Student: The surface this minibinder covers combines one face of a helix, a short stretch of strand and the neighbouring loops. It belongs to proteasome subunit alpha from Jonesia denitrificans.

Target sequence: MSMPFYISPEQLMADRADYARKGIARGRAVIVATCTEGIVFATENHSQALHKISEIYDRIGFAAVGKYNEFEALRVAGIRYADLRGYSYDRSDVTARALAHAYAQTLGTAFTTESKPMEVEVVVAELGHDASRDEIYHLSYDGSVAQEHGCVVIGGDQDTIDAVFRSSWEPTMSLADTLTAITQALSQPPQKDAEHTMVTPAPTYEAALLDRSRPRRTFRRLTVTDFVPSTQGTRS

Starting binder, 70 residues: DEINVTILKMNLPNEDGDEERYLYIVVRINKKDGKKATARQVMPADDADEQKEKVIEYMIKTAKEELKKQ

Predicted complex (target, then binder):
């Protein structure tokens, strides 16, 4: 006697996609956006030691949502890829486009051949010499790649967060103004209770910049001055 | 007229490289005529709630004065 339940290839892939999406949705959203000063990355992260935003190479940054162990493995692999390519060729031959392709192959292979898909989404971004030359690549759990124009939101309630962010953001904005738009997009909505205005503690954020003013090693973590510019004068 | 106050907690490096906890406070005022003003402040995260409320009141006042200049 046999009681087989046949699952079509389409149903199997749909089930794997659903599994990966649920794992990613548990993660807090990450926003990556162009501004005048460079490419800014921001996300909620309560950990001091476990970063979601990291440097890959001189002008290349990495952001991820999902399972830490899985995107940490991708981060380490990306750094090794970039270092080997820069050593073997020219530093300028290390590009986010090539790295995104390499990540897409890894994610796609895991999605189709491993016992479970990786529960991650990744952004790799490359700083241009001006905002119009910034490159932002979004890697989905299934290995698909999208080049995003100016900004991207991954993880969390990303459609809602993306809509709020894009309602306030333009790529010609300053870093401080962009951080204001990010703050509005990532913050929890106010409650309607008569006795509550702001009831929960503010979440803790991780933020970094690929800094356009730097010739190399453009990645840096943000400081207070980036959020509240000096009152002594205007900066371009 | 709508006044929105948003507060984020941040771990930021100080001058010595040690991380400290701050509140990033953003006040936005949107007038019905379409005029807008934004005020931003950073303050220590461990300050008393009364001090935070005073900072927000000052920021709202400042943003309203900025709107009058438009």

How do they meet?

Tutor: Every structure and every effect on binding here is a computer prediction, with nothing measured. The binder's first strand pairs with the target backbone at P203 and Y205. Its second and third strands reach the target helix around D177 and T180 and the hydrophobic residues V224, F227 and V228. Each candidate is made from, and compared with, the incumbent, the best design so far.

Student: What does R to F at position 40 do?

Tutor: Computed binding goes down sharply. On the binder's third strand, R40 rests against target A176, forms a salt bridge with D177 and hydrogen-bonds to T180. With phenylalanine, no reliable pose emerges, plausibly because the ring cannot supply those polar interactions. R40 stays.

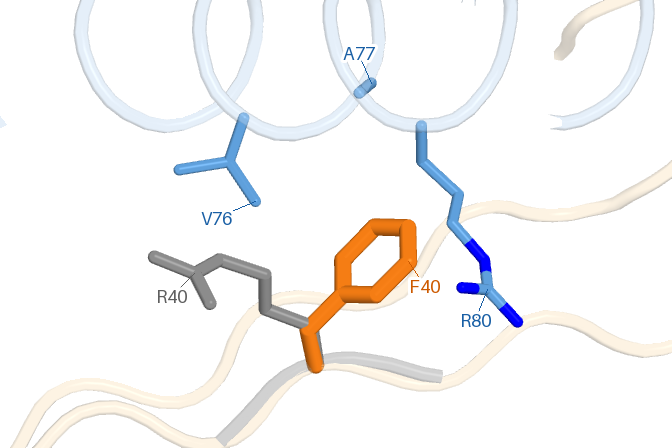
R to F at position 40, with the old binder overlaid on the new pose, the old side chain gray, the new one orange and target V76, A77 and R80 blue. Each close-up shows one of several predicted models, with close polar atoms joined by dashes; the text goes by what most predictions agree on, which may be fewer bonds.

Student: And V to W at position 42?

Tutor: That is expected to reduce affinity, so it is dropped. Binder V42, also on the third strand, lies against target V224 and V228, while the tryptophan version has no dependable placement. The large ring may be too bulky for this spot.

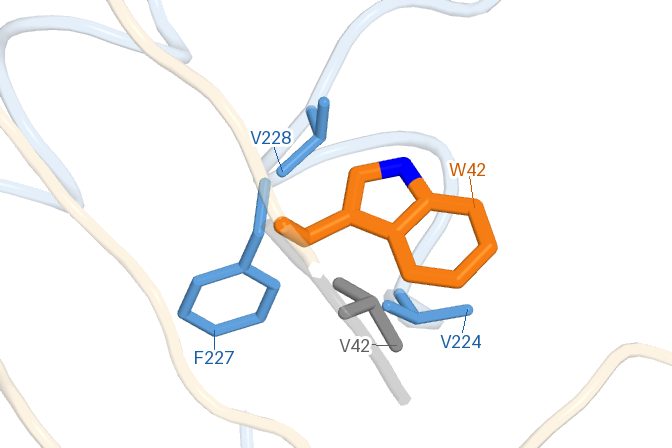
V to W at position 42, with target V224, F227 and V228.

Student: What about T to L at position 6 with N to Q at position 11?

Tutor: Computed binding probably goes down, and the incumbent stays. In the first strand, binder T6 contacts target T183, and N11 grazes Q48, T204 and Y205. The new pose is too uncertain to show which replacement matters.

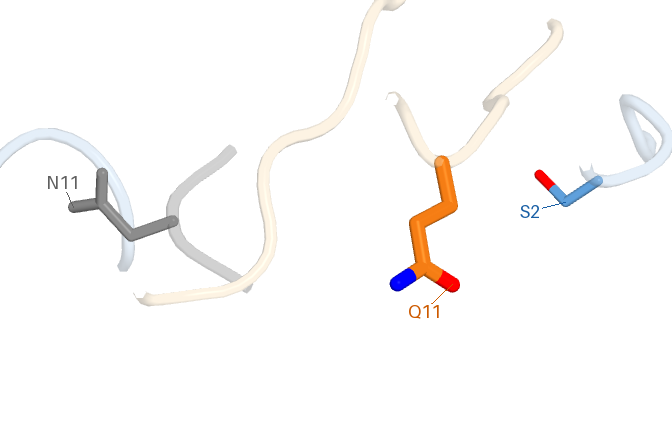
N to Q at position 11, with the old binder overlaid on the new pose and target S2 drawn.

Student: What happens with K to P at position 9 and Q to M at position 41?

Tutor: Computed binding goes up greatly, and this candidate becomes the incumbent. Binder K9 makes backbone hydrogen bonds to target P203 and Y205, whereas P9 only brushes A202 and P203. The pose shifts: binder N11 now hydrogen-bonds to the P203 backbone and to T204, M10 trades target F227 for T183, and T6 and L8 leave T183 and Y205 respectively.

Proline has no backbone NH to donate, so it may discourage the old strand pairing and favor a new one. Position 41 only skims target V228 before and after, but the two replacements are not separated, so neither can take the credit alone.

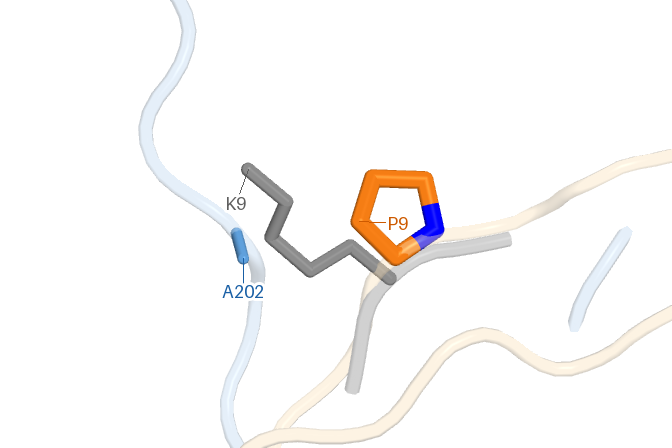
K to P at position 9, with the old binder overlaid on the new pose and target A202 drawn.

Student: How about Y to V at position 24 with V to S at position 26?

Tutor: A large drop in affinity is expected, and neither is kept. On the second strand, binder Y24 hydrogen-bonds to target T180 and lies against T180 and F227, while V26 also contacts T180. V24 retains only F227, and S26 hardly reaches T180. The pose moves and binder N11 loses its new hydrogen bonds, suggesting that this patch helps hold the first strand in place.

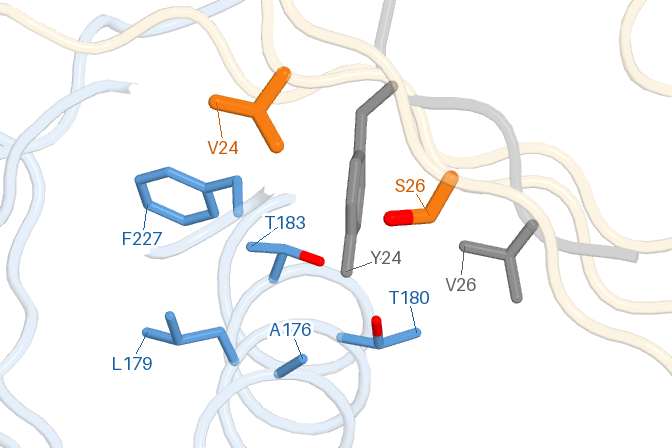
Y to V at position 24 and V to S at position 26, with target T180, T183 and F227.

Student: What of T to L at position 6 with E to Y at position 15?

Tutor: Computed binding falls steeply, so the incumbent holds. Beforehand, binder T6 lightly touches target Q184, and E15, in a loop, rests on T225. Afterwards the binder cannot be placed with confidence. Both candidates carrying L6 fare this way, which casts suspicion on it, but each has another replacement too.

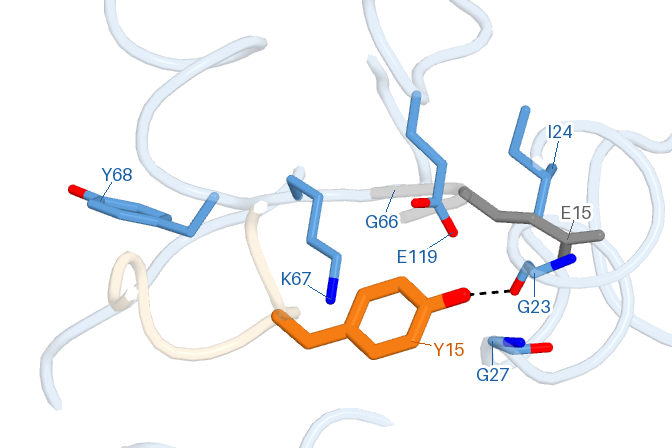
E to Y at position 15, with the old binder overlaid on the new pose and target residues including I24, K67 and Y68.

Student: And P to I at position 9 with N to I at position 14?

Tutor: The pair is expected to reduce affinity and is set aside. Binder I9 restores backbone hydrogen bonds to target P203 and Y205, but the pose shifts, N11 loses its bond to P203, and M10 leaves T183 and Y205. Position 14 loses its faint contact with target T223 and V224. Regaining hydrogen bonds at one residue may therefore cost a better arrangement elsewhere.

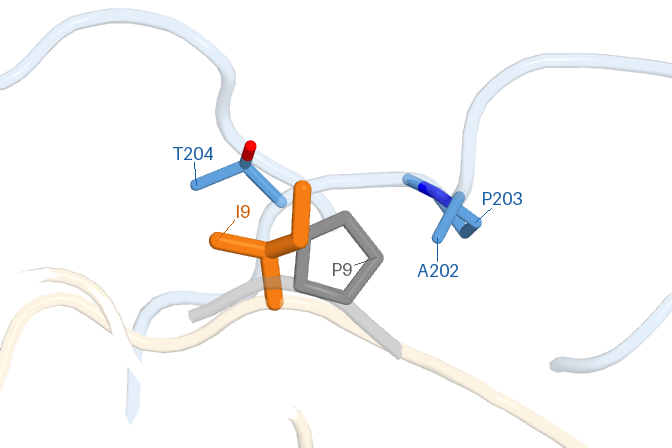
P to I at position 9, with the old binder overlaid on the new pose and target A202, P203 and T204 drawn.

Student: What comes of M to I at position 10 and E to I at position 19?

Tutor: Computed binding goes up slightly, and both carry forward. Binder M10 contacts target T183 and Y205, and I10 keeps Y205. On the second strand, E19 hydrogen-bonds to target Q48 and T204, while I19 sits against them instead. Binder T6 also gains contact with target Q184, and Y24 with T183. Isoleucine's branched side chain suits strands, which might help at either position.

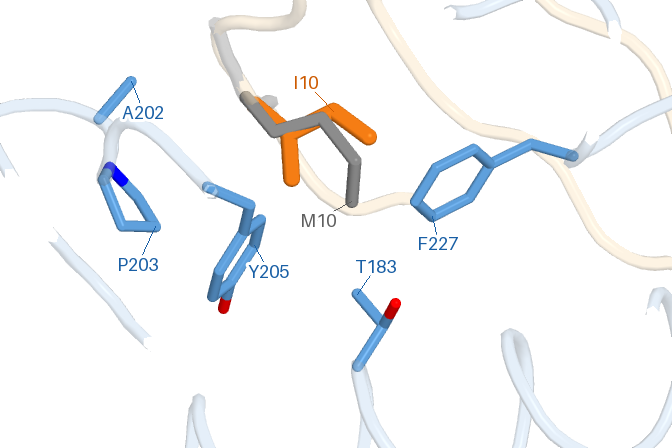
M to I at position 10, with target T183, Y205 and F227.

Student: What about I to L at position 19 with Y to V at position 22?

Tutor: Predicted affinity is essentially unchanged, so the incumbent remains. Binder L19 covers target Q48 and T204 as I19 does. V22 loses the tyrosine's contact with target V224, and E15 leaves T225, while the first strand picks up A194, P190 and T183. These gains and losses may cancel.

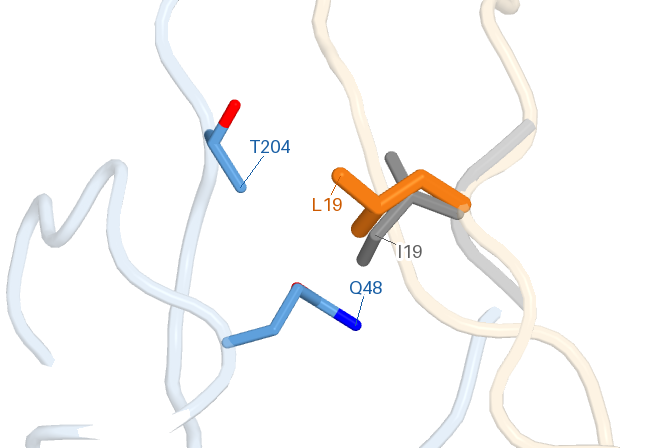
I to L at position 19, with target Q48 and T204.

Student: And P to M at position 13 with T to Y at position 38?

Tutor: Computed binding goes down a long way, and both are discarded. Binder P13 makes a backbone hydrogen bond with target V224, while T38, on the third strand, has no lasting target contact. The candidate has no trustworthy pose. Proline may shape the backbone for that bond, though an effect of Y38 cannot be excluded.

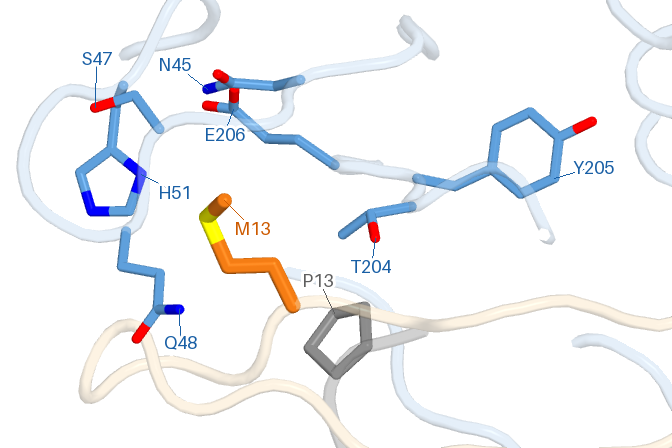
P to M at position 13, with the old binder overlaid on the new pose and target residues including Q48, T204 and Y205.

Student: What does N to S at position 14 do alone?

Tutor: It is expected to reduce affinity, so N14 stays. Either side chain only grazes target T223 and V224. Elsewhere, binder L12 leaves target Y205, Y24 leaves T183 and R40 loses its hydrogen bond to T180, although contacts with F227 and A202 appear. The local contacts do not explain the decline.

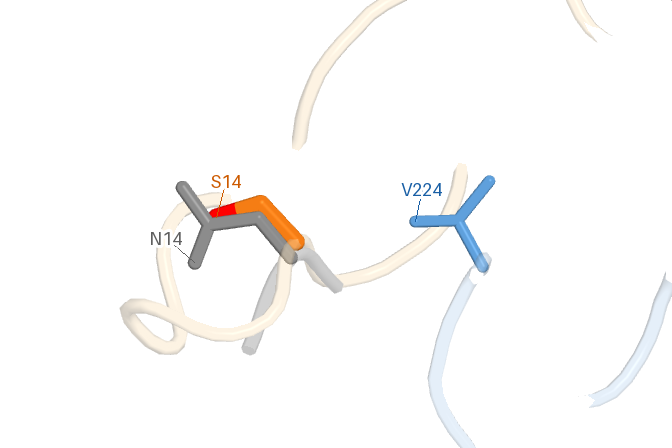
N to S at position 14, with target V224.

Student: How does P to I at position 9 fare with Y to L at position 24?

Tutor: Computed binding drops heavily, leaving the incumbent in place. Binder I9 lies against target A202. In a shifted pose, L24 meets T183 and Q184, giving up the tyrosine's hydrogen bond to T180 and its contact with F227. Both candidates lacking Y24 suffer badly, which suggests that its ring and hydroxyl matter, although neither isolates it.

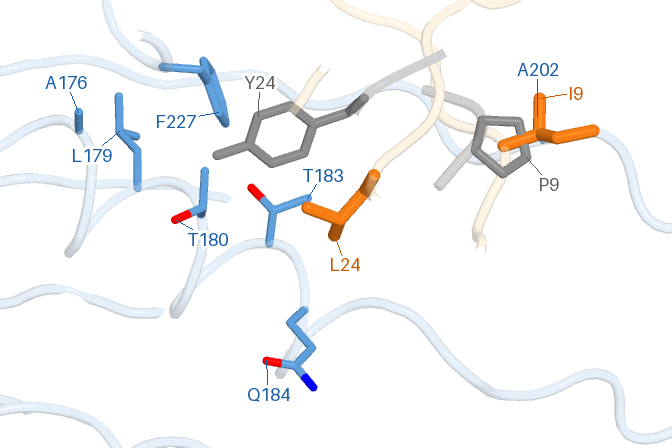
Y to L at position 24 and P to I at position 9, with target T180, T183, Q184, A202 and F227.

Student: And P to I at position 9 with L to M at position 12?

Tutor: A slight reduction in affinity is predicted, and neither is adopted. Binder I9 again meets target A202. M12 keeps the leucine's contacts with Y205, V224 and F227 and adds T223, so a similar hydrophobic side chain seems to fit. Binder R28 gains a salt bridge to target D177, but T6 loses a hydrogen bond to Q184, L8 leaves Q184 and Y24 leaves T183, which may tip the balance.

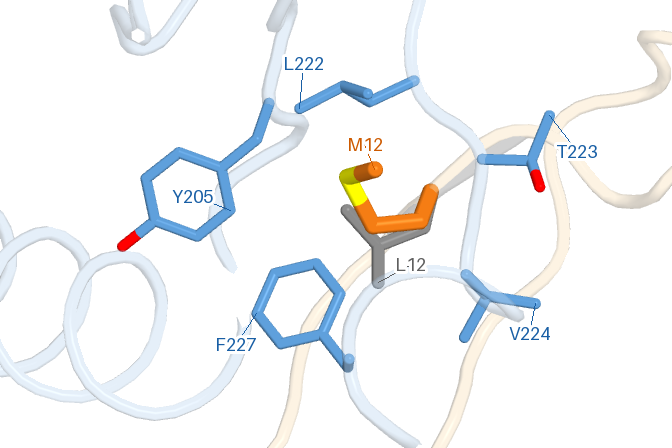
L to M at position 12, with target Y205, T223, V224 and F227.

Student: What about I to T at position 19 with Q to D at position 51?

Tutor: Computed binding stays about level, and the incumbent is retained. Binder T19 hydrogen-bonds to target Q48 in place of the isoleucine's contacts with Q48 and T204. Position 51, in the binder's helix, makes no consistent target contact either way. The first strand gives up Q184 while gaining P190 and M198. Position 19 appears to accept polar and nonpolar side chains.

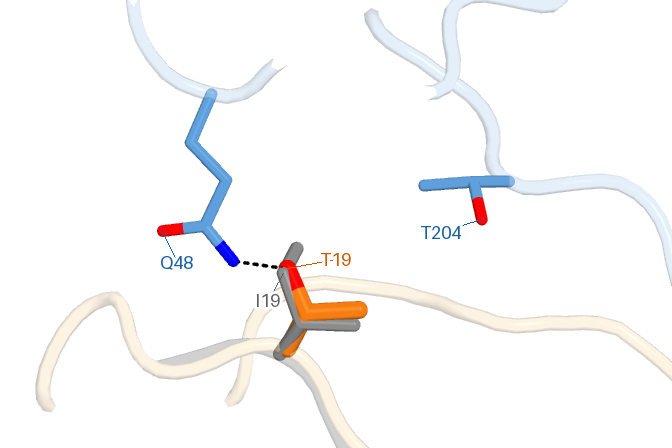
I to T at position 19, with target Q48 and T204.

Student: What does V to A at position 42 do?

Tutor: It is expected to enhance affinity, making this the new incumbent. Binder A42 keeps the valine's contact with target V228 but releases V224, and binder Y24 now reaches V228 too. Since tryptophan here lowers computed binding, a reasonable inference is that a small side chain lets the target loop settle closer.

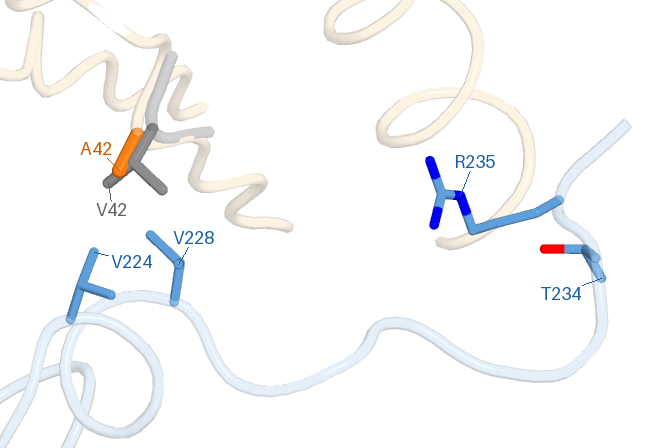
V to A at position 42, with target V224, V228, T234 and R235.

Student: Which design comes out best overall?

Tutor: That one, with computed binding far above the start. It carries K to P at position 9, M to I at position 10, E to I at position 19, Q to M at position 41 and V to A at position 42.

Final binder: DEINVTILPINLPNEDGDIERYLYIVVRINKKDGKKATARMAMPADDADEQKEKVIEYMIKTAKEELKKQ

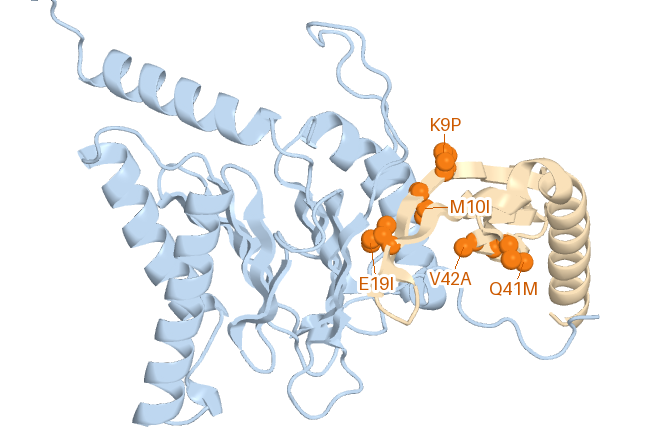
The whole final complex, with the target pale blue, the binder pale orange and side chains that differ from the start as orange spheres.

Student: So what does this target want from a binder?

Tutor: The predictions favor a strand whose backbone pairs through binder N11 with target P203 and Y205, and through P13 with V224, with proline at position 9 possibly encouraging that alignment. Hydrophobic side chains line it: binder L8 against target T183, Q184 and S187, I10 against T183 and Y205, and L12 against Y205, V224 and F227.

On the target helix, they favor polar partners, with binder T6 hydrogen-bonding to Q184 and R40 pairing with D177. Binder Y24 bonds to T180 and also reaches F227 and V228, with V26 alongside. A small residue is preferred at position 42, while position 19 looks tolerant.

They argue against bulky aromatics at positions 40 and 42 and serine at position 14. Less directly, because the evidence comes from paired replacements, they also disfavor leucine at position 6, shrinking Y24 and replacing P9 or P13.